User: The target is an archaeal GIY-YIG nuclease family protein: MGDYSIYYITRGPVRGSCEHRHRTIGYAYHCLRHDIESAEKEGTFSDRRIYAVANGRERELLEHEILELDSARRDSLNREILKQDKKRLTGSNKR

The starting minibinder is: MSFKEIERRVAEIKRKTGVDIEPFINMGYLNFNAKIPKKLRKYKKEIKKFFEDIFKEVEREMGRKLKYMIKEAKNKKGEKFVVARIKLN

Predicted starting complex, target first:
């Protein structure tokens, strides 16, 4: 009798839905980031946000889910910074 | 300008024009979606000016120019919107 299900989607009234069911906030964040980047390449923008779907009902994120989203965003930014630092360092054996 | 003040101004323009506007902060942007049904298309220019005025105030308060966009858009159902966003950092 514990058939509770939860997944996350990205959706906006203009941009539409991502058509994915993400198991975690982190996966939903990456989906959202990708869509924002794609919209920018097209010369437009994405109005998608992350929603939870619990037992078939869409809802806003709870506080702990918002904190998890903030963490995913910080982790993504930190990985980009480290990637850029590695690029600067790896090409130089001289000097 | 606080987000509460933005919500107050959105409520004001809704009372004047009937246009539903959703403000939200997402991925470092202040965003607006304004749904423009056929009967309210006469207010489209006023809604764009409303967003421009808010963005100019944000730039003034932050003391620098910010990247922003205000444009018309349509979803898959053919519903028309004015959408706007400004990058806060």
């Amino acid at each position: 009798m514990g058939d509770y299900s939860i997944y996350y989607i990205t959706r906006g009234p203009v941009r539409g839905s991502c058509e994915h069911r993400h198991r975690t906030i982190g996966y939903a964040y990456h989906c959202l980031r990708h869509d924002i980047e794609s919209a920018e390449k097209e010369g437009t923008f994405s109005d998608r946000r992350i929603y939870a779907v619990a037992n078939g009902r869409e809802r806003e994120l709870l506080e702990h889910e918002i904190l998890e989203l903030d963490s995913a965003r910080r982790d993504s930014l930190n990985r980009e910074i480290l990637k850029q630092d590695k690029k600067r360092l790896t090409g130089s054996n001289k000097r | 300008m606080s987000f509460k003040e933005i919500e107050r101004r959105v409520a004001e323009i809704k009372r004047k024009t009937g246009v539903d506007i959703e403000p939200f902060i997402n991925m470092g942007y202040l965003n607006f979606n304004a749904k423009i049904p056929k009967k309210l298309r006469k207010y489209k220019k006023e809604i764009k000016k409303f967003f421009e005025d808010i963005f100019k105030e944000v730039e003034r308060e932050m003391g620098r120019k910010l990247k922003y966009m205000i444009k018309e858009a349509k979803n898959k159902k053919g519903e028309k919107f004015v959408v706007a966003r400004i990058k806060l950092n």

Where do they meet?

Expert: The binder's strands lie against target loops bearing Pro13, Val14 and Gly43 through Arg48, and against the target's strand residue Arg49. A binder loop reaches the target helix carrying Tyr29 and Leu32. All structures and effects on binding described here come from computation, not experiment.

User: What happens with N75L and R85V together, in binder strands 3 and 4?

Expert: The design ranks about level, so the parent sequence stays. Leu75 gives up asparagine's hydrogen bond to the target's Pro13 backbone and its contact with Val14. Val85 still touches target Phe45 but cannot keep arginine's salt bridge to Glu40. The pose shifts, and new contacts with Phe45 from binder Tyr29 and Lys67 may compensate.

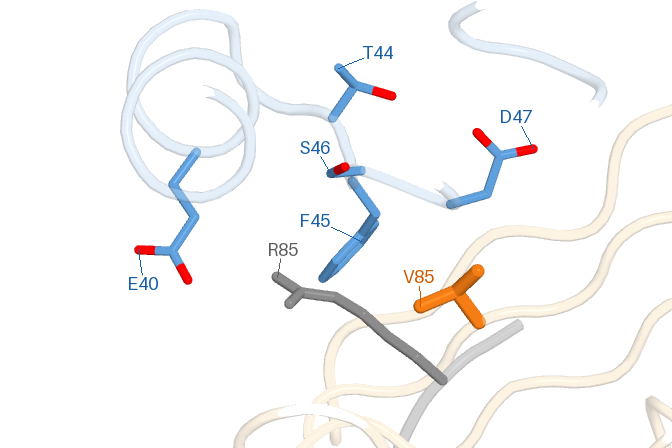
R85V near target Glu40 and Phe45, with the old side chain gray, the new one orange and target residues blue. Only one of the repeated predictions is pictured each time, with dashes for its possible hydrogen bonds; the text goes by what most predictions agree on, which may be fewer bonds.

User: And M69Q with F81V, in the same strands?

Expert: The modelled interface deteriorates sharply, leaving no reliable pose. In the parent sequence, Met69 rests on target Phe45, and Phe81 covers Pro13 and Val14. One mutation adds polarity and the other removes bulk, so either could weaken nonpolar packing.

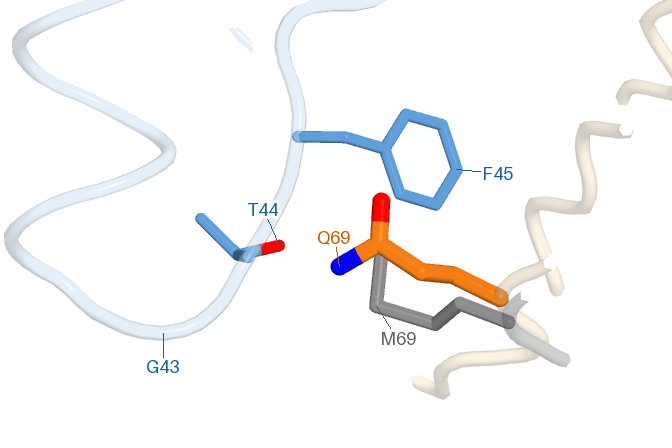
M69Q near target Gly43, Thr44 and Phe45.

User: What about M27L, in the binder loop?

Expert: The predicted effect is neutral, and it is not kept. Leucine retains methionine's contacts with target Tyr29, Leu32 and Ile36, losing only Arg33. Either hydrophobic side chain seems to suit this helix face.

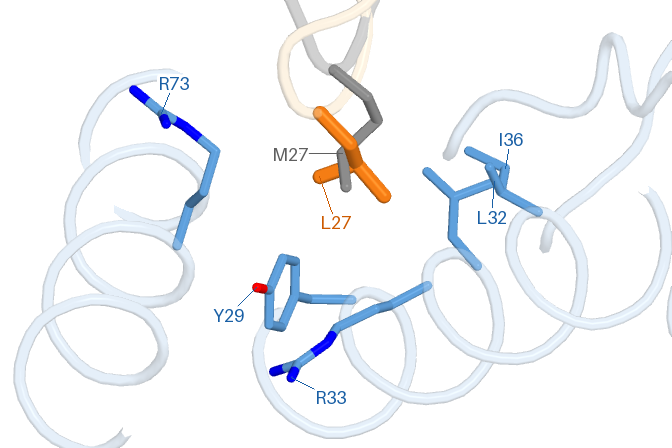
M27L near target Tyr29, Leu32, Arg33 and Ile36.

User: How does F24L fare, in strand 1?

Expert: It ranks lower. Phe24 lies against target Asp47 and Arg49, where an aromatic ring can offer arginine a flat partner. Leucine lacks that face, though its placement is too uncertain to confirm this explanation.

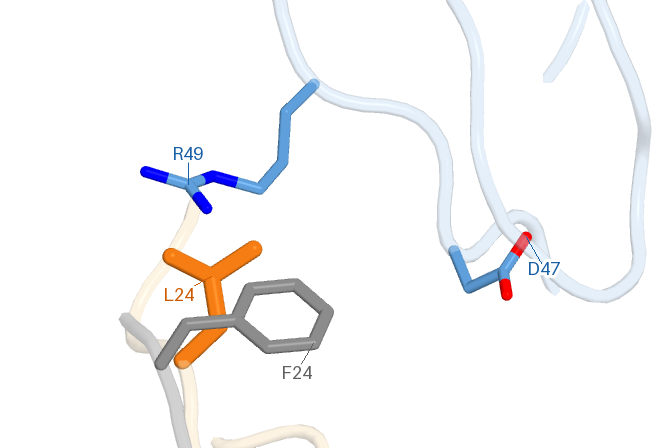
F24L near target Asp47 and Arg49.

User: What does V83M do, in strand 4?

Expert: It is predicted to boost binding and joins the parent sequence. Valine touches only target Phe45, while the longer, flexible methionine also reaches Val14 and Asp47. Bridging these loops plausibly outweighs losses elsewhere, including binder Tyr29's hydrogen bond to target Glu40.

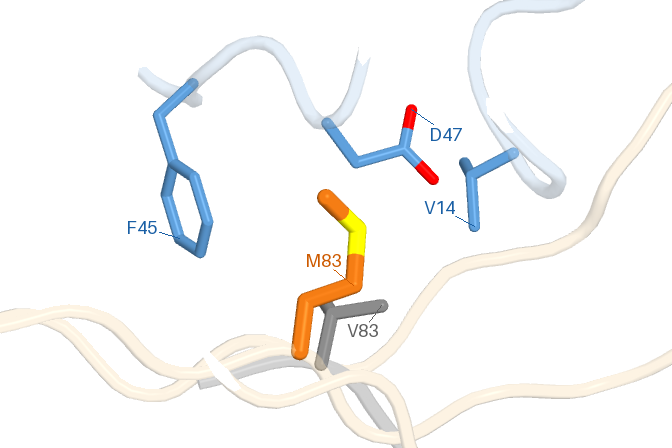
V83M near target Val14, Phe45 and Asp47.

User: And F81W, on that strand?

Expert: The design is less likely to bind, by the model. Tryptophan covers target Pro13 and Val14 just as phenylalanine does, but binder Asn33 loses its hydrogen bond to target Asp47. The larger ring may nudge the sheet without gaining a partner.

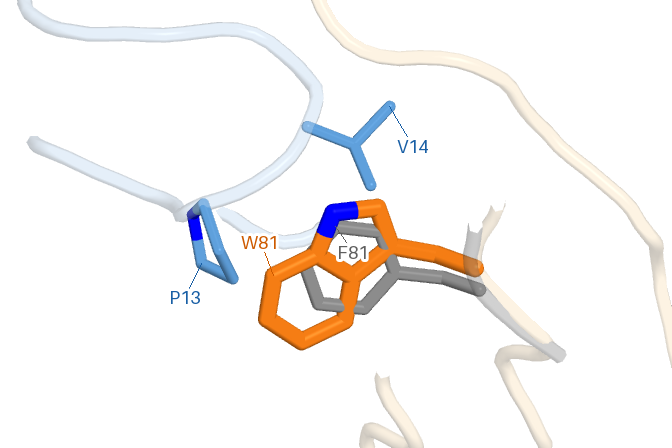
F81W near target Pro13 and Val14.

User: What about N75G, in strand 3?

Expert: The predicted effect is negative. Asparagine bonds to the target's Pro13 backbone and contacts Val14, whereas glycine only grazes them. Since the trial containing Leu75 holds level without that bond, lost bulk or a looser strand may also matter.

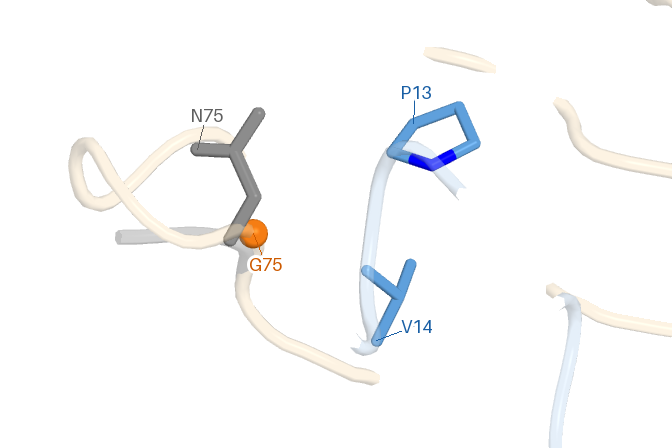
N75G near target Pro13 and Val14.

User: And K67L, in a binder loop?

Expert: The ranking is essentially unchanged, so Lys67 stays. Neither side chain makes lasting contact with the target, which probably leaves the added hydrophobic surface without a partner.

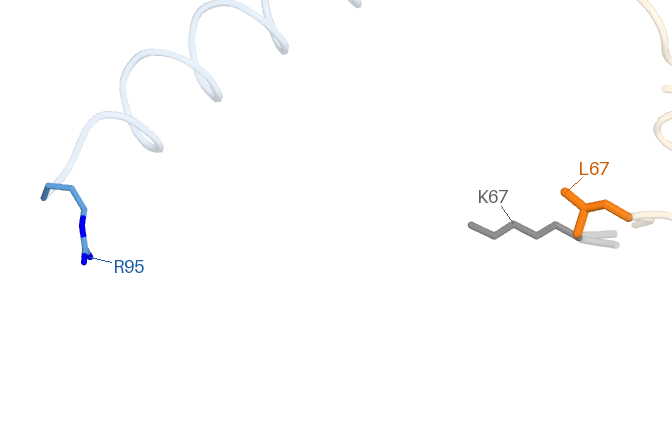
K67L with target Arg95.

User: What if M27L is combined with R85Q?

Expert: The modelled interface improves, and both mutations carry forward. Leu27 keeps methionine's packing on target Tyr29, Leu32 and Arg73, drops Ile36, and adds a hydrogen bond from its backbone to Arg73. Arg85, by now lacking its salt bridge, touches target Phe45, as does the uncharged Gln85. M27L alone is neutral in the earlier background and R85Q is never tested alone, so neither can claim the credit.

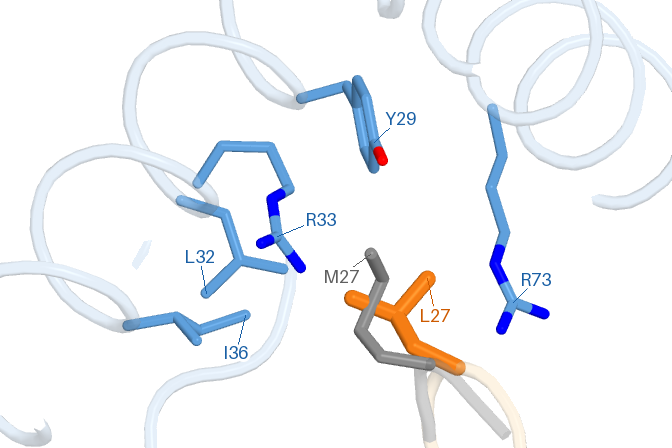
M27L near target Tyr29, Leu32, Ile36 and Arg73.

User: How does N31A do, in strand 2?

Expert: It ranks lower. Asn31 only brushes target Phe45, and alanine has no stable contact. So small a change in contacts does not explain the result.

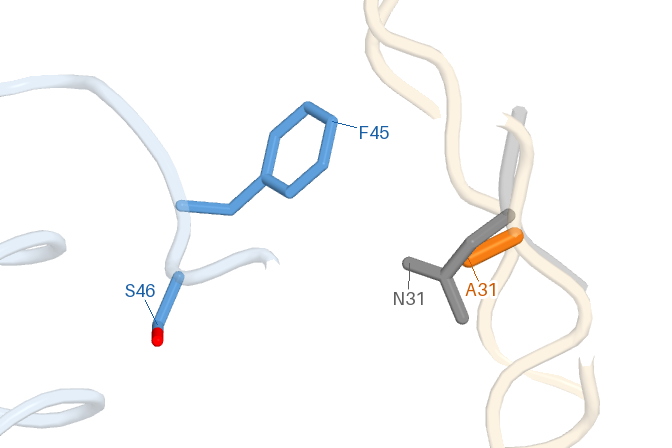
N31A near target Phe45 and Ser46.

User: What about M83F?

Expert: It is predicted to diminish binding greatly. Phenylalanine keeps target Phe45 and Asp47 but loses Val14, which also parts from binder Asn75. A rigid ring probably cannot settle between the loops as methionine does.

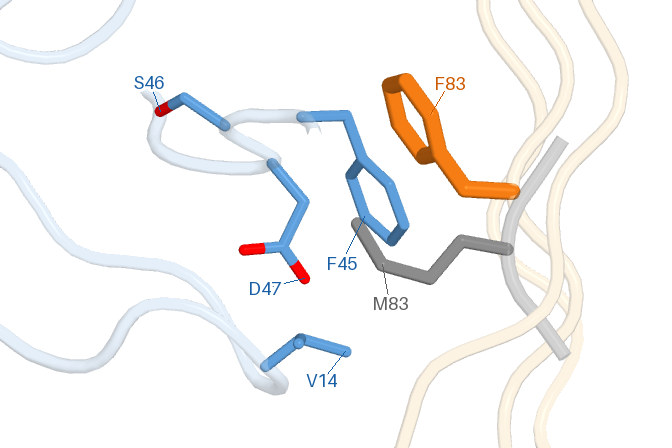
M83F near target Val14, Phe45 and Asp47.

User: And L27I, in the loop?

Expert: The design is much less likely to bind, by the model. Isoleucine still meets target Tyr29, Leu32 and Arg73, but the backbone hydrogen bond to Arg73 disappears, as does binder Lys71's bond to target Gly43. Branching next to the backbone may reshape the loop and shift the binder.

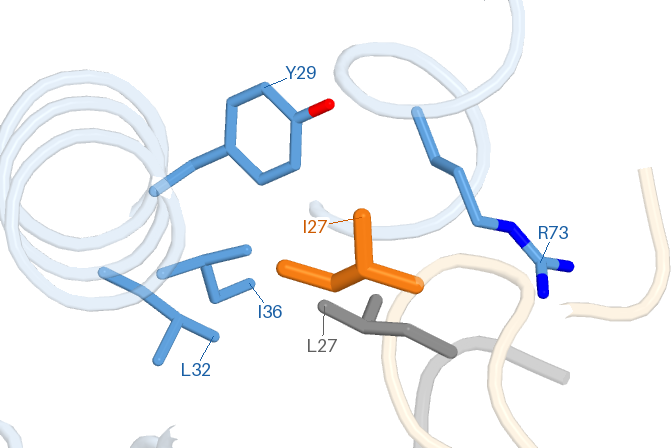
L27I near target Tyr29, Leu32 and Arg73.

User: What does L27D do?

Expert: The predicted effect is strongly negative. Aspartate forms salt bridges with target Arg33 and Arg73 and a hydrogen bond with Tyr29, but loses Leu32 and the backbone bond to Arg73. These pairings apparently cannot repay the lost hydrophobic packing and the cost of stripping water from a charge.

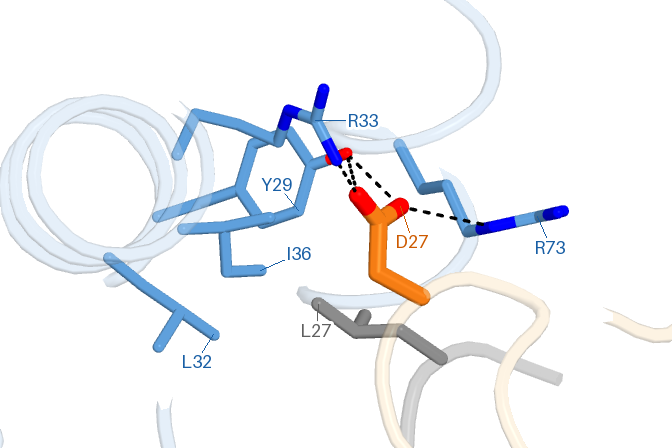
L27D near target Tyr29, Leu32, Arg33 and Arg73.

User: And F24D, in strand 1?

Expert: The modelled interface deteriorates. Aspartate adds a salt bridge to target Arg49, where phenylalanine simply packs, but binder Glu22 loses its own bridge to that arginine. The mutation seems to trade one ion pair for another while sacrificing the ring.

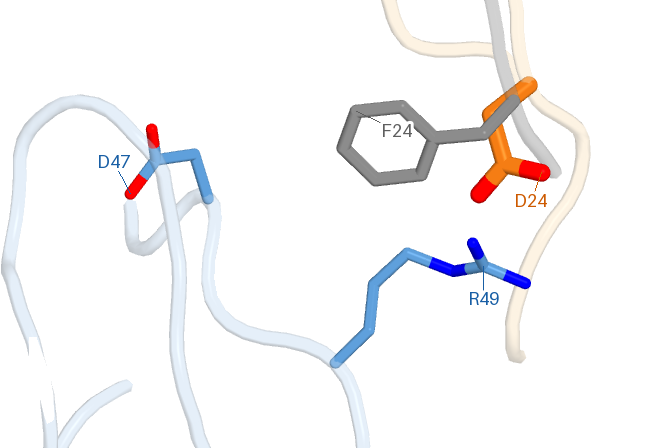
F24D near target Asp47 and Arg49.

User: What about K71R, in strand 3?

Expert: Predicted binding stays about the same, and Lys71 remains. Both long, basic side chains donate a hydrogen bond to the target's Gly43 backbone. Arginine also touches Phe45, to no evident benefit.

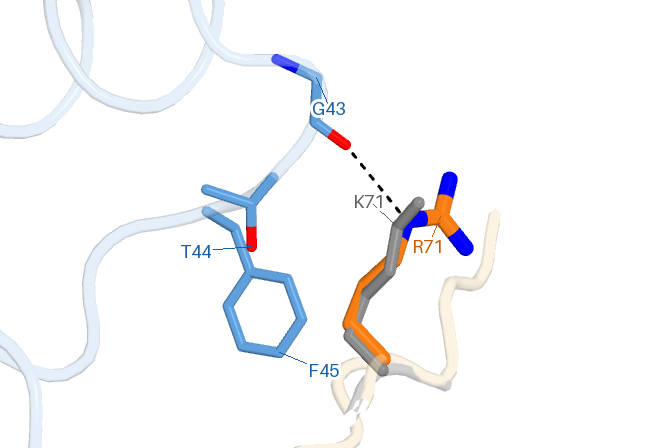
K71R near target Gly43, Thr44 and Phe45.

User: How does L27Q fare?

Expert: It ranks lower. Glutamine keeps target Leu32 but loses leucine's contacts with Tyr29 and Arg73, including the backbone hydrogen bond. A polar amide seems poorly matched to this patch.

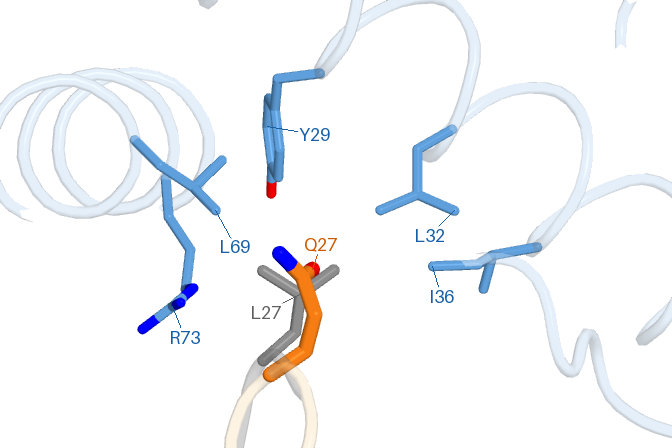
L27Q near target Tyr29, Leu32 and Arg73.

User: What does F24L do in the current parent sequence?

Expert: It is again predicted to diminish binding. Leucine still touches target Arg49, but packing is lost between binder Asn26 and that arginine, and between binder Asn33 and target Asp47. Asp24 also costs the Asn26 contact, suggesting that the ring helps seat the strand.

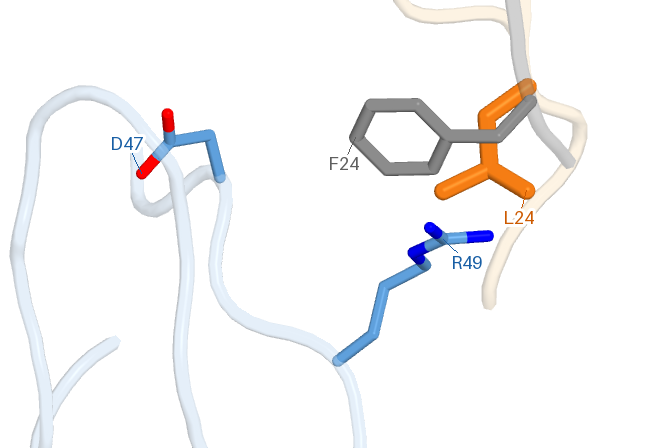
F24L near target Asp47 and Arg49.

User: And N26F, in the same strand?

Expert: The design is more likely to bind, by the model, and the mutation is kept. Asparagine bonds to the target's Arg48 backbone and touches Arg49. Phenylalanine gives up the bond but packs against target Leu32, Arg49, Ile50 and Leu69. Covering this largely hydrophobic patch is probably worth more than the polar contact.

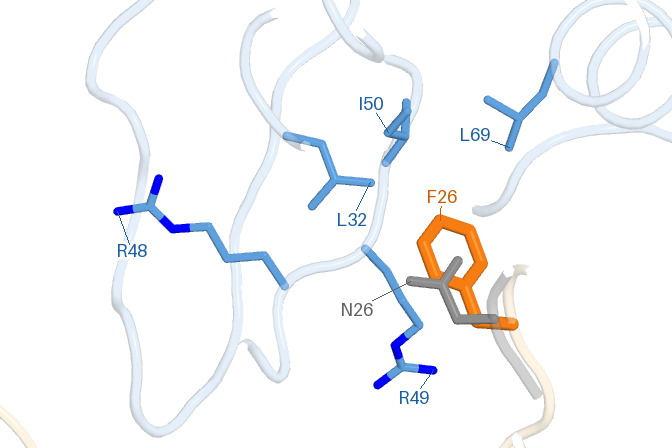
N26F near target Leu32, Arg48, Arg49, Ile50 and Leu69.

User: Which design is best overall?

Expert: The one carrying N26F, M27L, V83M and R85Q ranks far higher than the start, with a confidently predicted interface: MSFKEIERRVAEIKRKTGVDIEPFIFLGYLNFNAKIPKKLRKYKKEIKKFFEDIFKEVEREMGRKLKYMIKEAKNKKGEKFVMAQIKLN

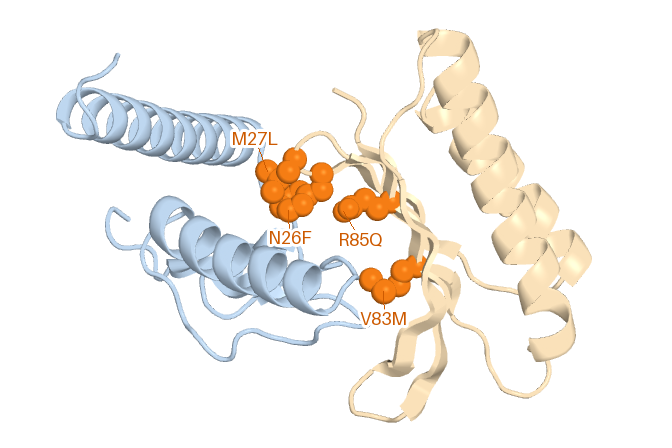
The final complex, with the target pale blue, the binder pale orange and side chains that differ from the start as orange spheres.

User: What does this target want from a binder?

Expert: The predictions favor well-fitted hydrophobic side chains. Binder Phe26 covers the patch around target Leu32 and Ile50, with Leu27 alongside, now against target Leu69 and Arg73. Target Arg49 is best served by an aromatic ring at binder position 24, beside the Glu22 salt bridge. Flexible Met83 spans target Val14, Phe45 and Asp47, flanked by binder Phe81 over Pro13 and Val14, and by Met69 and Gln85 on Phe45.

Polar binder residues complete the interface: Asn33 bonds to target Asp47, Asn75 to the Pro13 backbone, and Lys71, or equally arginine, to the Gly43 backbone.

In the binder, the predictions disfavor acids at 24 or 27 despite their salt bridges, leucine at 24, isoleucine or glutamine at 27, tryptophan at 81 and phenylalanine at 83. They also argue against trimming Asn31 or Asn75, or pairing M69Q with F81V.